The starting design was a nanobody modelled against the helical face of an HPr family phosphocarrier protein from Candidatus Poseidoniia.

Target sequence: MAVENLVTVTNPVGLHARPVAQIVELARSLEVVITINKGETVGHGHSTLSMLAMGVVTGDEVVVRATGKDAEIAVQEVLAVLTSREPS

Starting nanobody: QVQLQESGGGLVQAGGSLRLSCAASGTIGGILLMGWYRQAPGKERELVAGIFQYGSTRYADSVKGRFTISRDNAKNTVYLQMNSLKPEDTAVYYCAVREFGKVNPNSVDYYWGQGTQVTVSS

Folding the sequences together gives this model.
Amino acid sequence: MAVENLVTVTNPVGLHARPVAQIVELARSLEVVITINKGETVGHGHSTLSMLAMGVVTGDEVVVRATGKDAEIAVQEVLAVLTSREPS
Amino acid sequence: QVQLQESGGGLVQAGGSLRLSCAASGTIGGILLMGWYRQAPGKERELVAGIFQYGSTRYADSVKGRFTISRDNAKNTVYLQMNSLKPEDTAVYYCAVREFGKVNPNSVDYYWGQGTQVTVSS
């Protein structure tokens, strides 16, 4: 199963250490492969370094893509991460 | 350091119900996942049900439609309602919590309960 969604990043920190840790944990906890694309730049959901290196900031548009049994759950949670107004 | 308090296990006849609960205290970061794993003798520990930070739930195929996980965020407590229990559900059930690391925010700390026995007799 493959799921993808285009989203504008509205969380206040972009794709920094905490959002990245959330996505890596999702990839570890679900039967899924997660990728995030900003143009030609790709971040892999199992790789902290690849996602941090993307340089995704608030306001960027990205494509969230997931494949596998848990693809719908994965996309839903990643979209929430990227659009969360984090209650900190 | 996170402390987990589990309750609700026991012996029940096939077709019966049990409700497990697990309260987490001492949390210092965001809770990423709360849920239940189980391990039967001679088998690997498997995820039964989990609730992720933003409310998505995942169930093992073998329990789908029979088990319901829910969460009370104010109490950091997760509940597993187990209906239509089968002998195959017999296992030790472990509460699990995953939380951001205290020292390294890129790390995730894993916490496990002591486990509670669920036995389903035919």
């Amino acid at each position: 199963m493959a799921v993808e969604n285009l989203v504008t990043v509205t969380n206040p920190v972009g794709l920094h250490a905490r959002p990245v840790a959330q996505i890596v944990e999702l990839a570890r906890s679900l039967e899924v492969v997660i990728t995030i694309n900003k143009g030609e730049t790709v971040g892999h959901g199992h790789s902290t370094l690849s996602m941090l290196a993307m340089g995704v900031v608030t306001g960027d548009e990205v494509v969230v893509r997931a494949t596998g049994k848990d693809a719908e759950i994965a996309v839903q949670e990643v979209l929430a991460v990227l659009t969360s107004r984090e209650p900190s | 350091q996170v402390q987990l308090q589990e309750s609700g296990g026991g012996l029940v006849q096939a077709g019966g119900s049990l409700r497990l609960s697990c309260a987490a205290s001492g949390t210092i970061g965001g809770i990423l996942l709360m849920g239940w794993y189980r391990q039967a003798p001679g088998k690997e520990r498997e995820l039964v049900a989990g609730i992720f930070q933003y409310g998505s739930t995942r169930y093992a195929d073998s329990v789908k439609g029979r088990f319901t996980i829910s969460r009370d965020n104010a109490k950091n407590t997760v509940y597993l309602q187990m209906n239509s229990l089968k002998p195959e559900d017999t296992a030790v059930y472990y509460c699990a919590v995953r939380e951001f690391g205290k020292v390294n925010p890129n790390s995730v700390d894993y916490y496990w309960g002591q486990g509670t026995q669920v036995t389903v007799s035919s």

All structures and binding outcomes here were computed, and none was measured. Residues are numbered sequentially along each chain, not by an antibody scheme.

The nanobody's CDR2 lay across two helices, with Phe52 against target Leu26, Ser29, Leu30 and Glu77, and Tyr54 against target Glu77, Ala80 and Val81. Nearby, its Arg58 and framework Asp61 formed salt bridges with target Asp70 and Lys69, respectively. CDR3, joined by Leu32 of CDR1, covered the target helix from Ala17 to Glu25.

Each trial changed the nanobody and was compared with the baseline, the best design up to that point.

## Trial 1: position 106

Changing Asn106 to Pro in CDR3 gave a variant predicted to bind more weakly. The asparagine had rested on target Ala17, whereas the variant could not be placed reliably on the target. Proline restricts the backbone and may have distorted the loop.

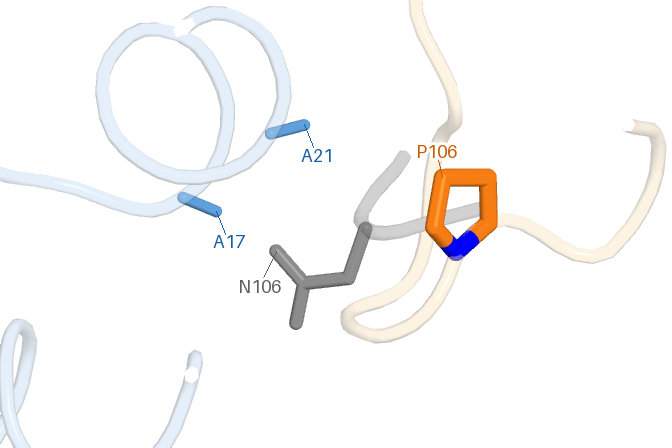
Asn106 (old, gray) to Pro (new, orange), overlaid on the earlier pose beside target Ala17 and Ala21 (blue). Each close-up shows one of several predicted models, with close polar atoms joined by dashes; some don't hold up in repeat predictions, and the text doesn't count them.

## Trial 2: position 55

Gly55 to Ile in CDR2 weakened predicted binding. The glycine had only grazed target Glu77, and with isoleucine the binding orientation became uncertain. This turn may have needed glycine's flexibility or small size.

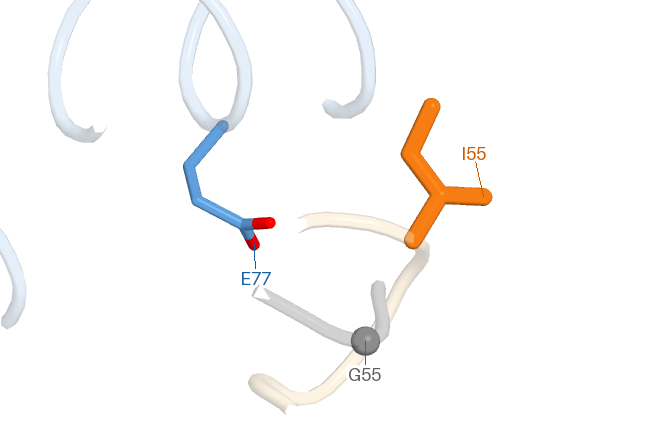
Gly55 to Ile beside target Glu77.

## Trial 3: positions 52 and 54

With Phe52 to Thr and Tyr54 to Phe, the nanobody was predicted to bind more weakly. No dependable complex emerged. Threonine offered less surface for target Leu26 and Leu30, and phenylalanine lacked the hydroxyl that probably bonded to target Gln22. Either could have been responsible.

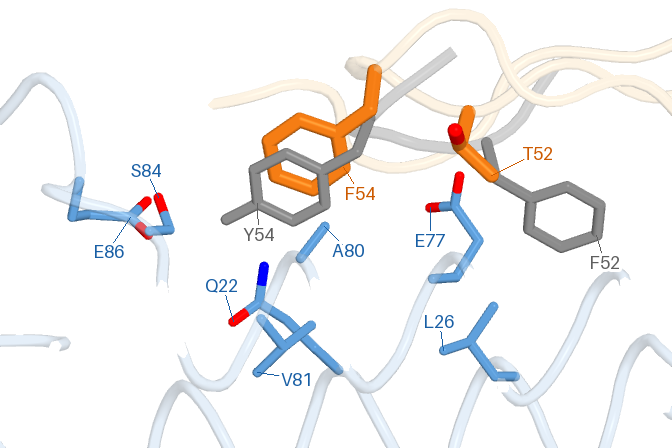
Phe52 to Thr and Tyr54 to Phe, overlaid on the earlier pose near target Gln22, Leu26, Glu77 and Val81.

## Trial 4: positions 33 and 52

Leu33 to Asn, together with Phe52 to Lys, led to weaker predicted binding. Leu33 in CDR1 had merely brushed target Ser29, while Phe52 had covered the target's leucines. The variant's placement was unresolved; a charge on that nonpolar patch was a plausible cause, though it was not tested alone.

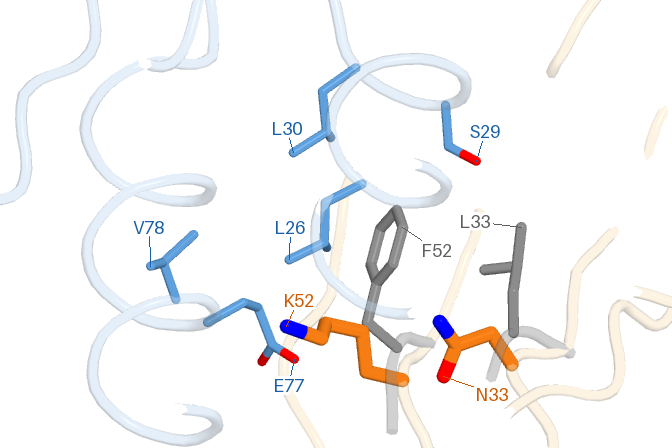
Leu33 to Asn and Phe52 to Lys, overlaid on the earlier pose near target Leu26, Ser29 and Leu30.

## Trial 5: positions 56 and 98

A variant carrying Ser56 to Phe and Arg98 to Ala was predicted to bind more weakly. Ser56 had hydrogen-bonded to target Glu77, and Arg98 had formed a salt bridge with target Glu25. Neither new side chain could serve those acids, which may explain why no convincing arrangement was found.

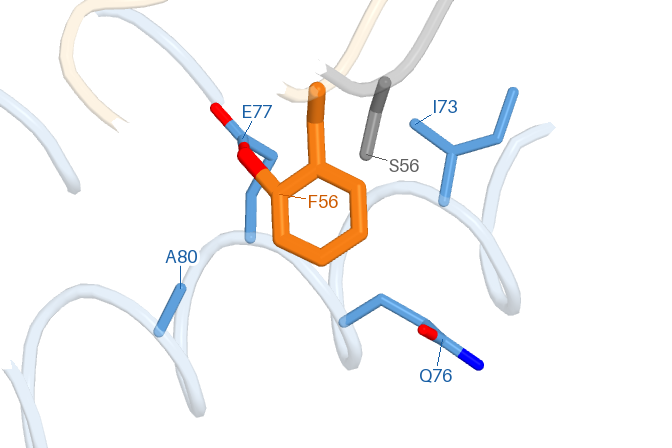
Ser56 to Phe near target Ile73, Gln76, Glu77 and Ala80.

## Trial 6: position 58

Arg58 to Lys was predicted to bind more tightly and became the baseline. Lysine gave up contact with target Ile73 but kept Leu30 and the Asp70 salt bridge, and it added a bridge to Glu31. Pairing with both loop acids probably helped, although the like-charged target Lys69 remained close. Nanobody Gln53 also settled against target Gln22.

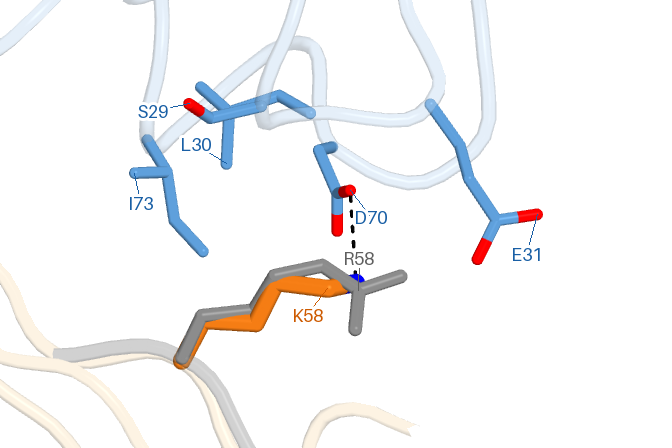
Arg58 to Lys among target Leu30, Glu31, Asp70 and Ile73.

## Trial 7: position 58

Lys58 to Tyr made predicted binding far weaker. A neutral ring could not maintain the salt bridges to target Glu31 and Asp70, and the complex was no longer well defined. This suggested a need for positive charge here.

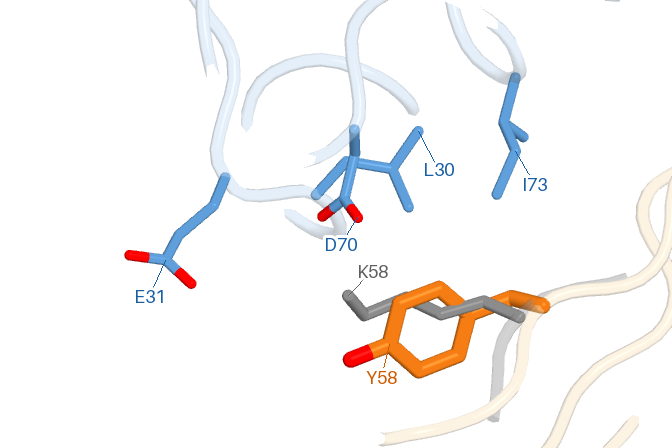
Lys58 to Tyr among target Leu30, Glu31, Asp70 and Ile73.

## Trial 8: position 54

After Tyr54 to Arg, the nanobody was predicted to bind much more weakly. Tyrosine had lain across target Glu77, Ala80, Val81 and Ser84, while the arginine variant had no trustworthy placement. A flexible, charged chain probably suited this partly nonpolar surface poorly, despite the nearby acid.

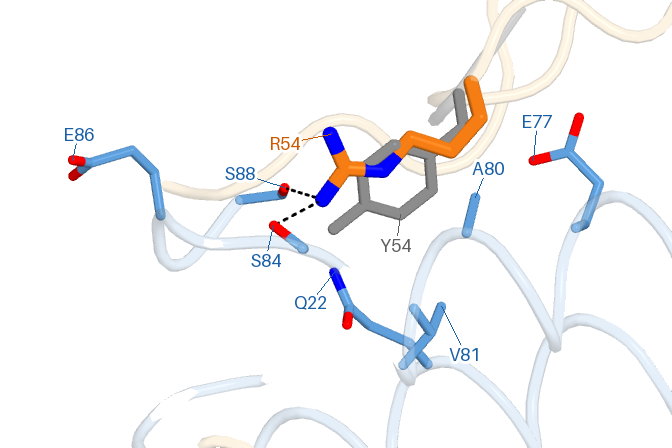
Tyr54 to Arg near target Glu77, Ala80, Val81 and Ser84.

## Trial 9: positions 55 and 98

Combining Gly55 to Leu with Arg98 to Pro produced far weaker predicted binding. The baseline had a backbone hydrogen bond from Gly55 to target Glu77 and a salt bridge from Arg98 to target Glu25. The variant's position was uncertain, and strain in either loop or the missing charge could have contributed.

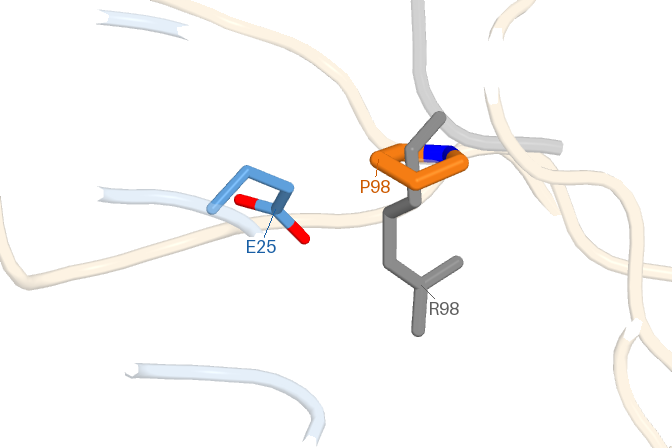
Arg98 to Pro, overlaid on the earlier pose beside target Glu25.

## Trial 10: position 105

Pro105 to Val in CDR3 left predicted binding about the same, and proline was kept. It had leaned on target Ala17, whereas valine made no lasting contact, so that interaction apparently mattered little.

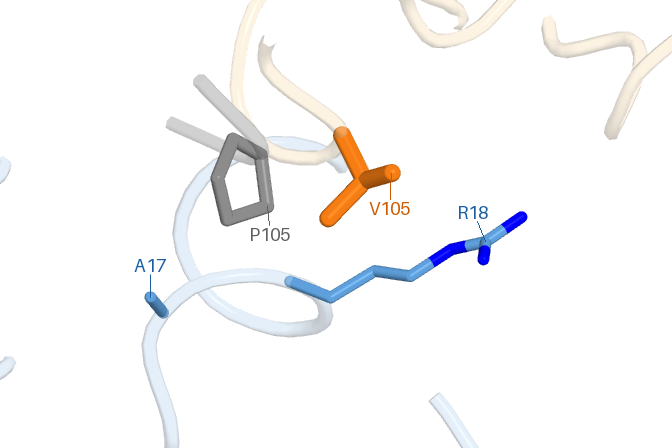
Pro105 to Val near target Ala17 and Arg18.

## Trial 11: position 54

The Tyr54 to Val variant was predicted to bind more weakly. Valine retained target Glu77 and Ala80 but fell short of Val81 and Ser84. Nanobody Gln53 also stopped packing on target Gln22, and Gly55 lost its backbone bond to Glu77. Nonpolar character without the ring's reach seemed insufficient.

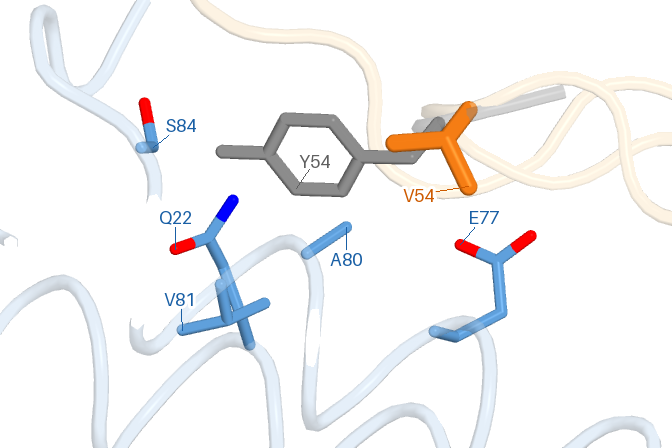
Tyr54 to Val near target Glu77, Ala80, Val81 and Ser84.

## Trial 12: positions 30 and 105

Gly30 to Ile with Pro105 to Asp gave tighter predicted binding, and both were carried forward. Position 105 traded its contact with target Ala17 for a backbone hydrogen bond to Arg18, bringing an acid near that positive charge. In CDR1, Ile30 skimmed Arg18, where glycine had made no stable contact. Nanobody Leu32 and Gln53 stopped packing on target Gln22. The two changes' contributions could not be separated.

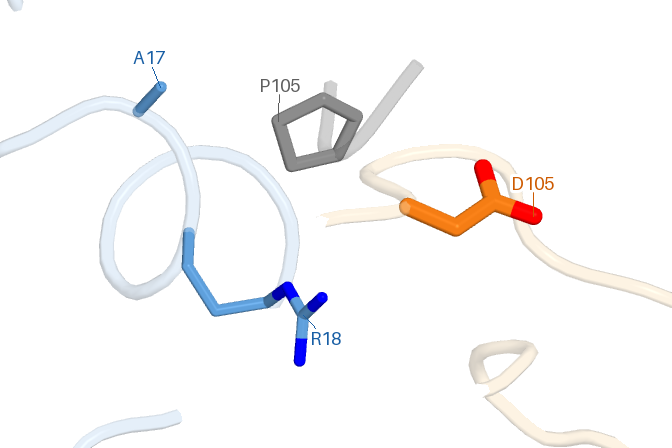
Pro105 to Asp near target Ala17 and Arg18.

## Trial 13: position 100

With Phe100 to Leu in CDR3, the design was predicted to bind more tightly, making it the baseline. Leucine kept target Arg18 and Gln22 but released Ala21. Meanwhile, nanobody Leu32 regained Gln22, and Arg98 and Tyr110 packed against target Glu25. The smaller side chain may have let its neighbours sit closer to the helix.

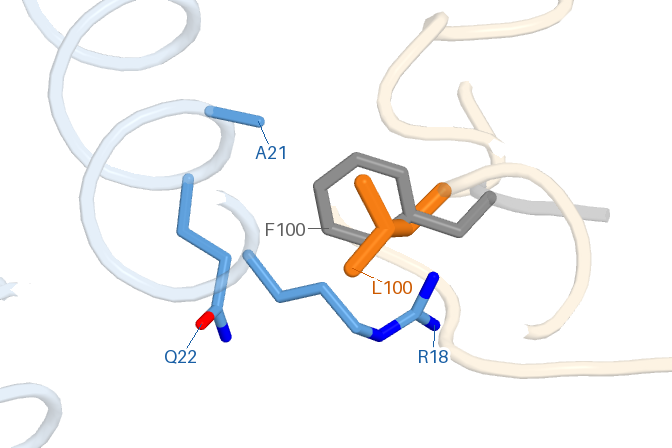
Phe100 to Leu against target Arg18, Ala21 and Gln22.

## Trial 14: position 52

Predicted binding was essentially unchanged by Phe52 to Leu, which was not adopted. Leucine lost target Ser29 but still covered Leu26, Leu30 and Glu77, and nanobody Lys58 picked up contact with target Leu30. An aromatic ring therefore seemed dispensable here.

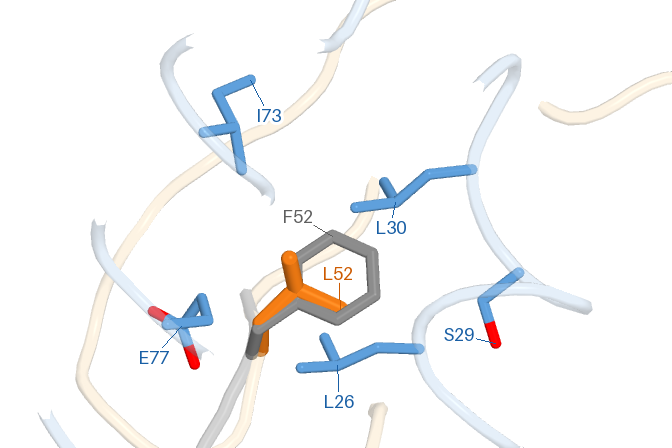
Phe52 to Leu near target Leu26, Ser29, Leu30 and Glu77.

## Trial 15: positions 52 and 100

When Phe52 to Val accompanied Leu100 to Ile, the result was predicted to bind far more weakly. Valine reached only target Glu77, abandoning Leu26, Ser29 and Leu30. Isoleucine kept target Arg18 but lost Gln22, and nanobody Arg98 and Tyr110 no longer packed on Glu25. Both replacements branch near the backbone and may have fitted poorly, but neither was isolated.

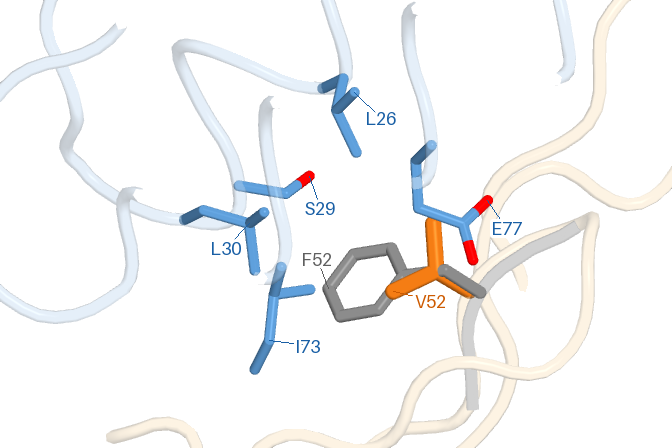
Phe52 to Val near target Leu26, Ser29, Leu30 and Glu77.

## Trial 16: position 54

Tyr54 to Arg, made on the current baseline, was again predicted to bind much more weakly. Arginine held target Glu77 and Ala80 but lost Val81 and Ser84, including the hydrogen bond tyrosine had made to Ser84. Nanobody Tyr110 also stopped packing on target Glu25. Valine had missed the same patch with a smaller penalty, so arginine's charge may have added a cost, though the baselines differed.

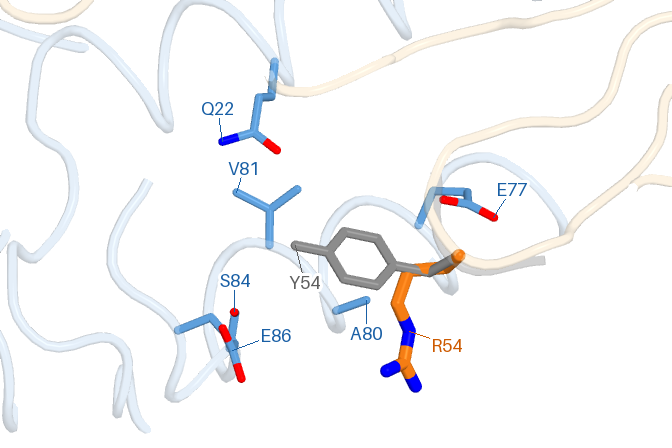
Tyr54 to Arg near target Glu77, Ala80, Val81 and Ser84.

## Trial 17: positions 33 and 53

Leu33 to Phe plus Gln53 to Arg was predicted to bind more tightly, and both entered the baseline. Arginine preserved the hydrogen bond to target Gln22 and exchanged a backbone bond to Glu77 for a salt bridge with Glu86. Phe33 had no persistent target contact, where leucine had grazed Ser29. Nanobody Phe52 and Lys58 gained target Ile73, while Phe52 left Ser29, and Leu32 and Arg98 stopped packing on Glu25. The new bridge was a plausible benefit, but Phe33 could have helped indirectly.

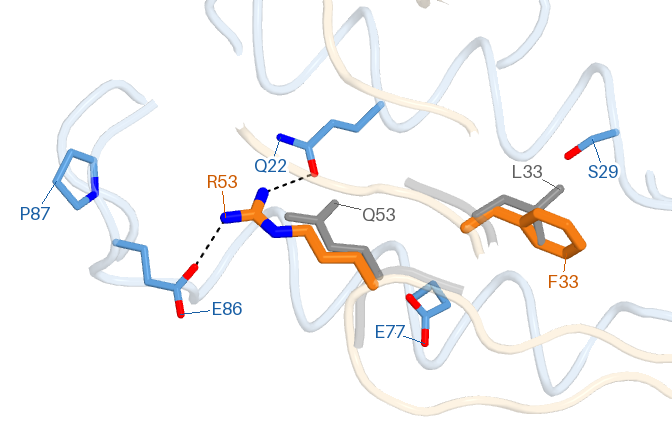
Leu33 to Phe and Gln53 to Arg near target Gln22, Ser29 and Glu86.

## Trial 18: positions 53 and 100

Arg53 to His and Leu100 to Gln together made predicted binding far weaker. Histidine, shorter and mostly neutral, lost the bonds to target Gln22 and Glu86. Glutamine kept target Arg18 and replaced packing on Gln22 with a hydrogen bond, while nanobody Gly101 lost its backbone bond to Arg18. New contacts from Phe52 to target Ser29 and Tyr54 to target Ser84 apparently did not compensate. Either change could have driven the decline.

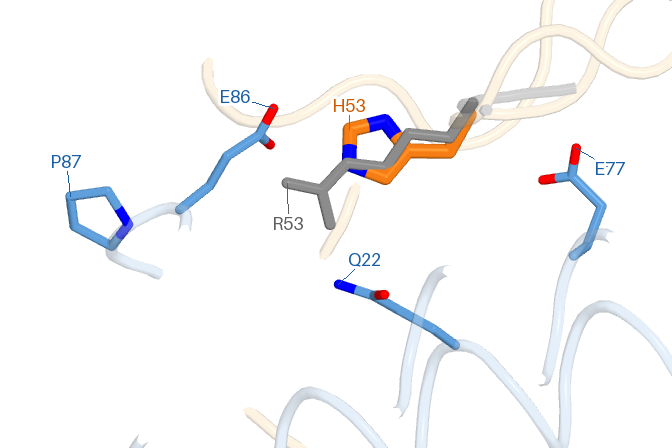
Arg53 to His near target Gln22, Glu77 and Glu86.

## What the target wants from a binder

The best design came from trial 17 and carried Ile30, Phe33, Arg53, Lys58, Leu100 and Asp105. It was predicted to bind far more tightly than the start, in a confidently modelled complex where Asp105 formed a salt bridge with target Arg18 and Ile30 touched target Ser88.

Final nanobody: QVQLQESGGGLVQAGGSLRLSCAASGTIGIILFMGWYRQAPGKERELVAGIFRYGSTKYADSVKGRFTISRDNAKNTVYLQMNSLKPEDTAVYYCAVRELGKVNDNSVDYYWGQGTQVTVSS

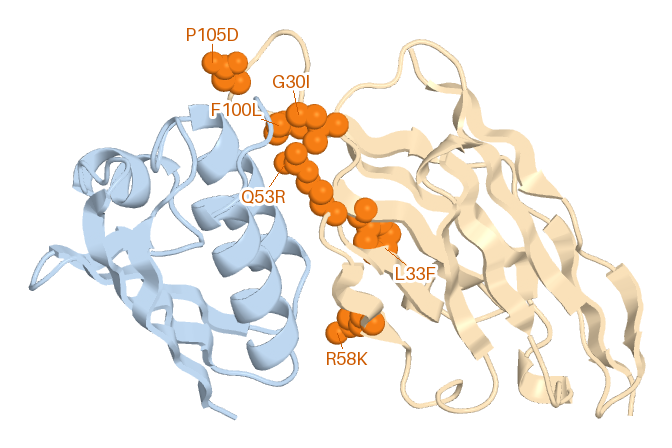
The whole final complex, with the target pale blue, the nanobody pale orange and side chains differing from the start as orange spheres.

The predictions favored a nonpolar centre in CDR2: phenylalanine or leucine at position 52 over target Leu26 and Leu30, and tyrosine at 54, reaching Val81 and Ser84. Beside them, Gly55 and Ser56 sat against target Glu77. In CDR3, leucine at 100 was preferred to phenylalanine against target Arg18 and Gln22.

Around this centre, the models favored complementary charges, most clearly Lys58 between target Glu31 and Asp70. Arg53 with target Glu86, Arg98 with Glu25 and Asp105 with Arg18 fitted that pattern, although none of those side chains was tested alone, and Asp61 with Lys69 was never varied.

The predictions argued against valine or arginine at 54, bulk at 55, tyrosine at 58 and proline at 106. Small or charged residues at 52 also looked unfavorable, though they appeared only in paired changes.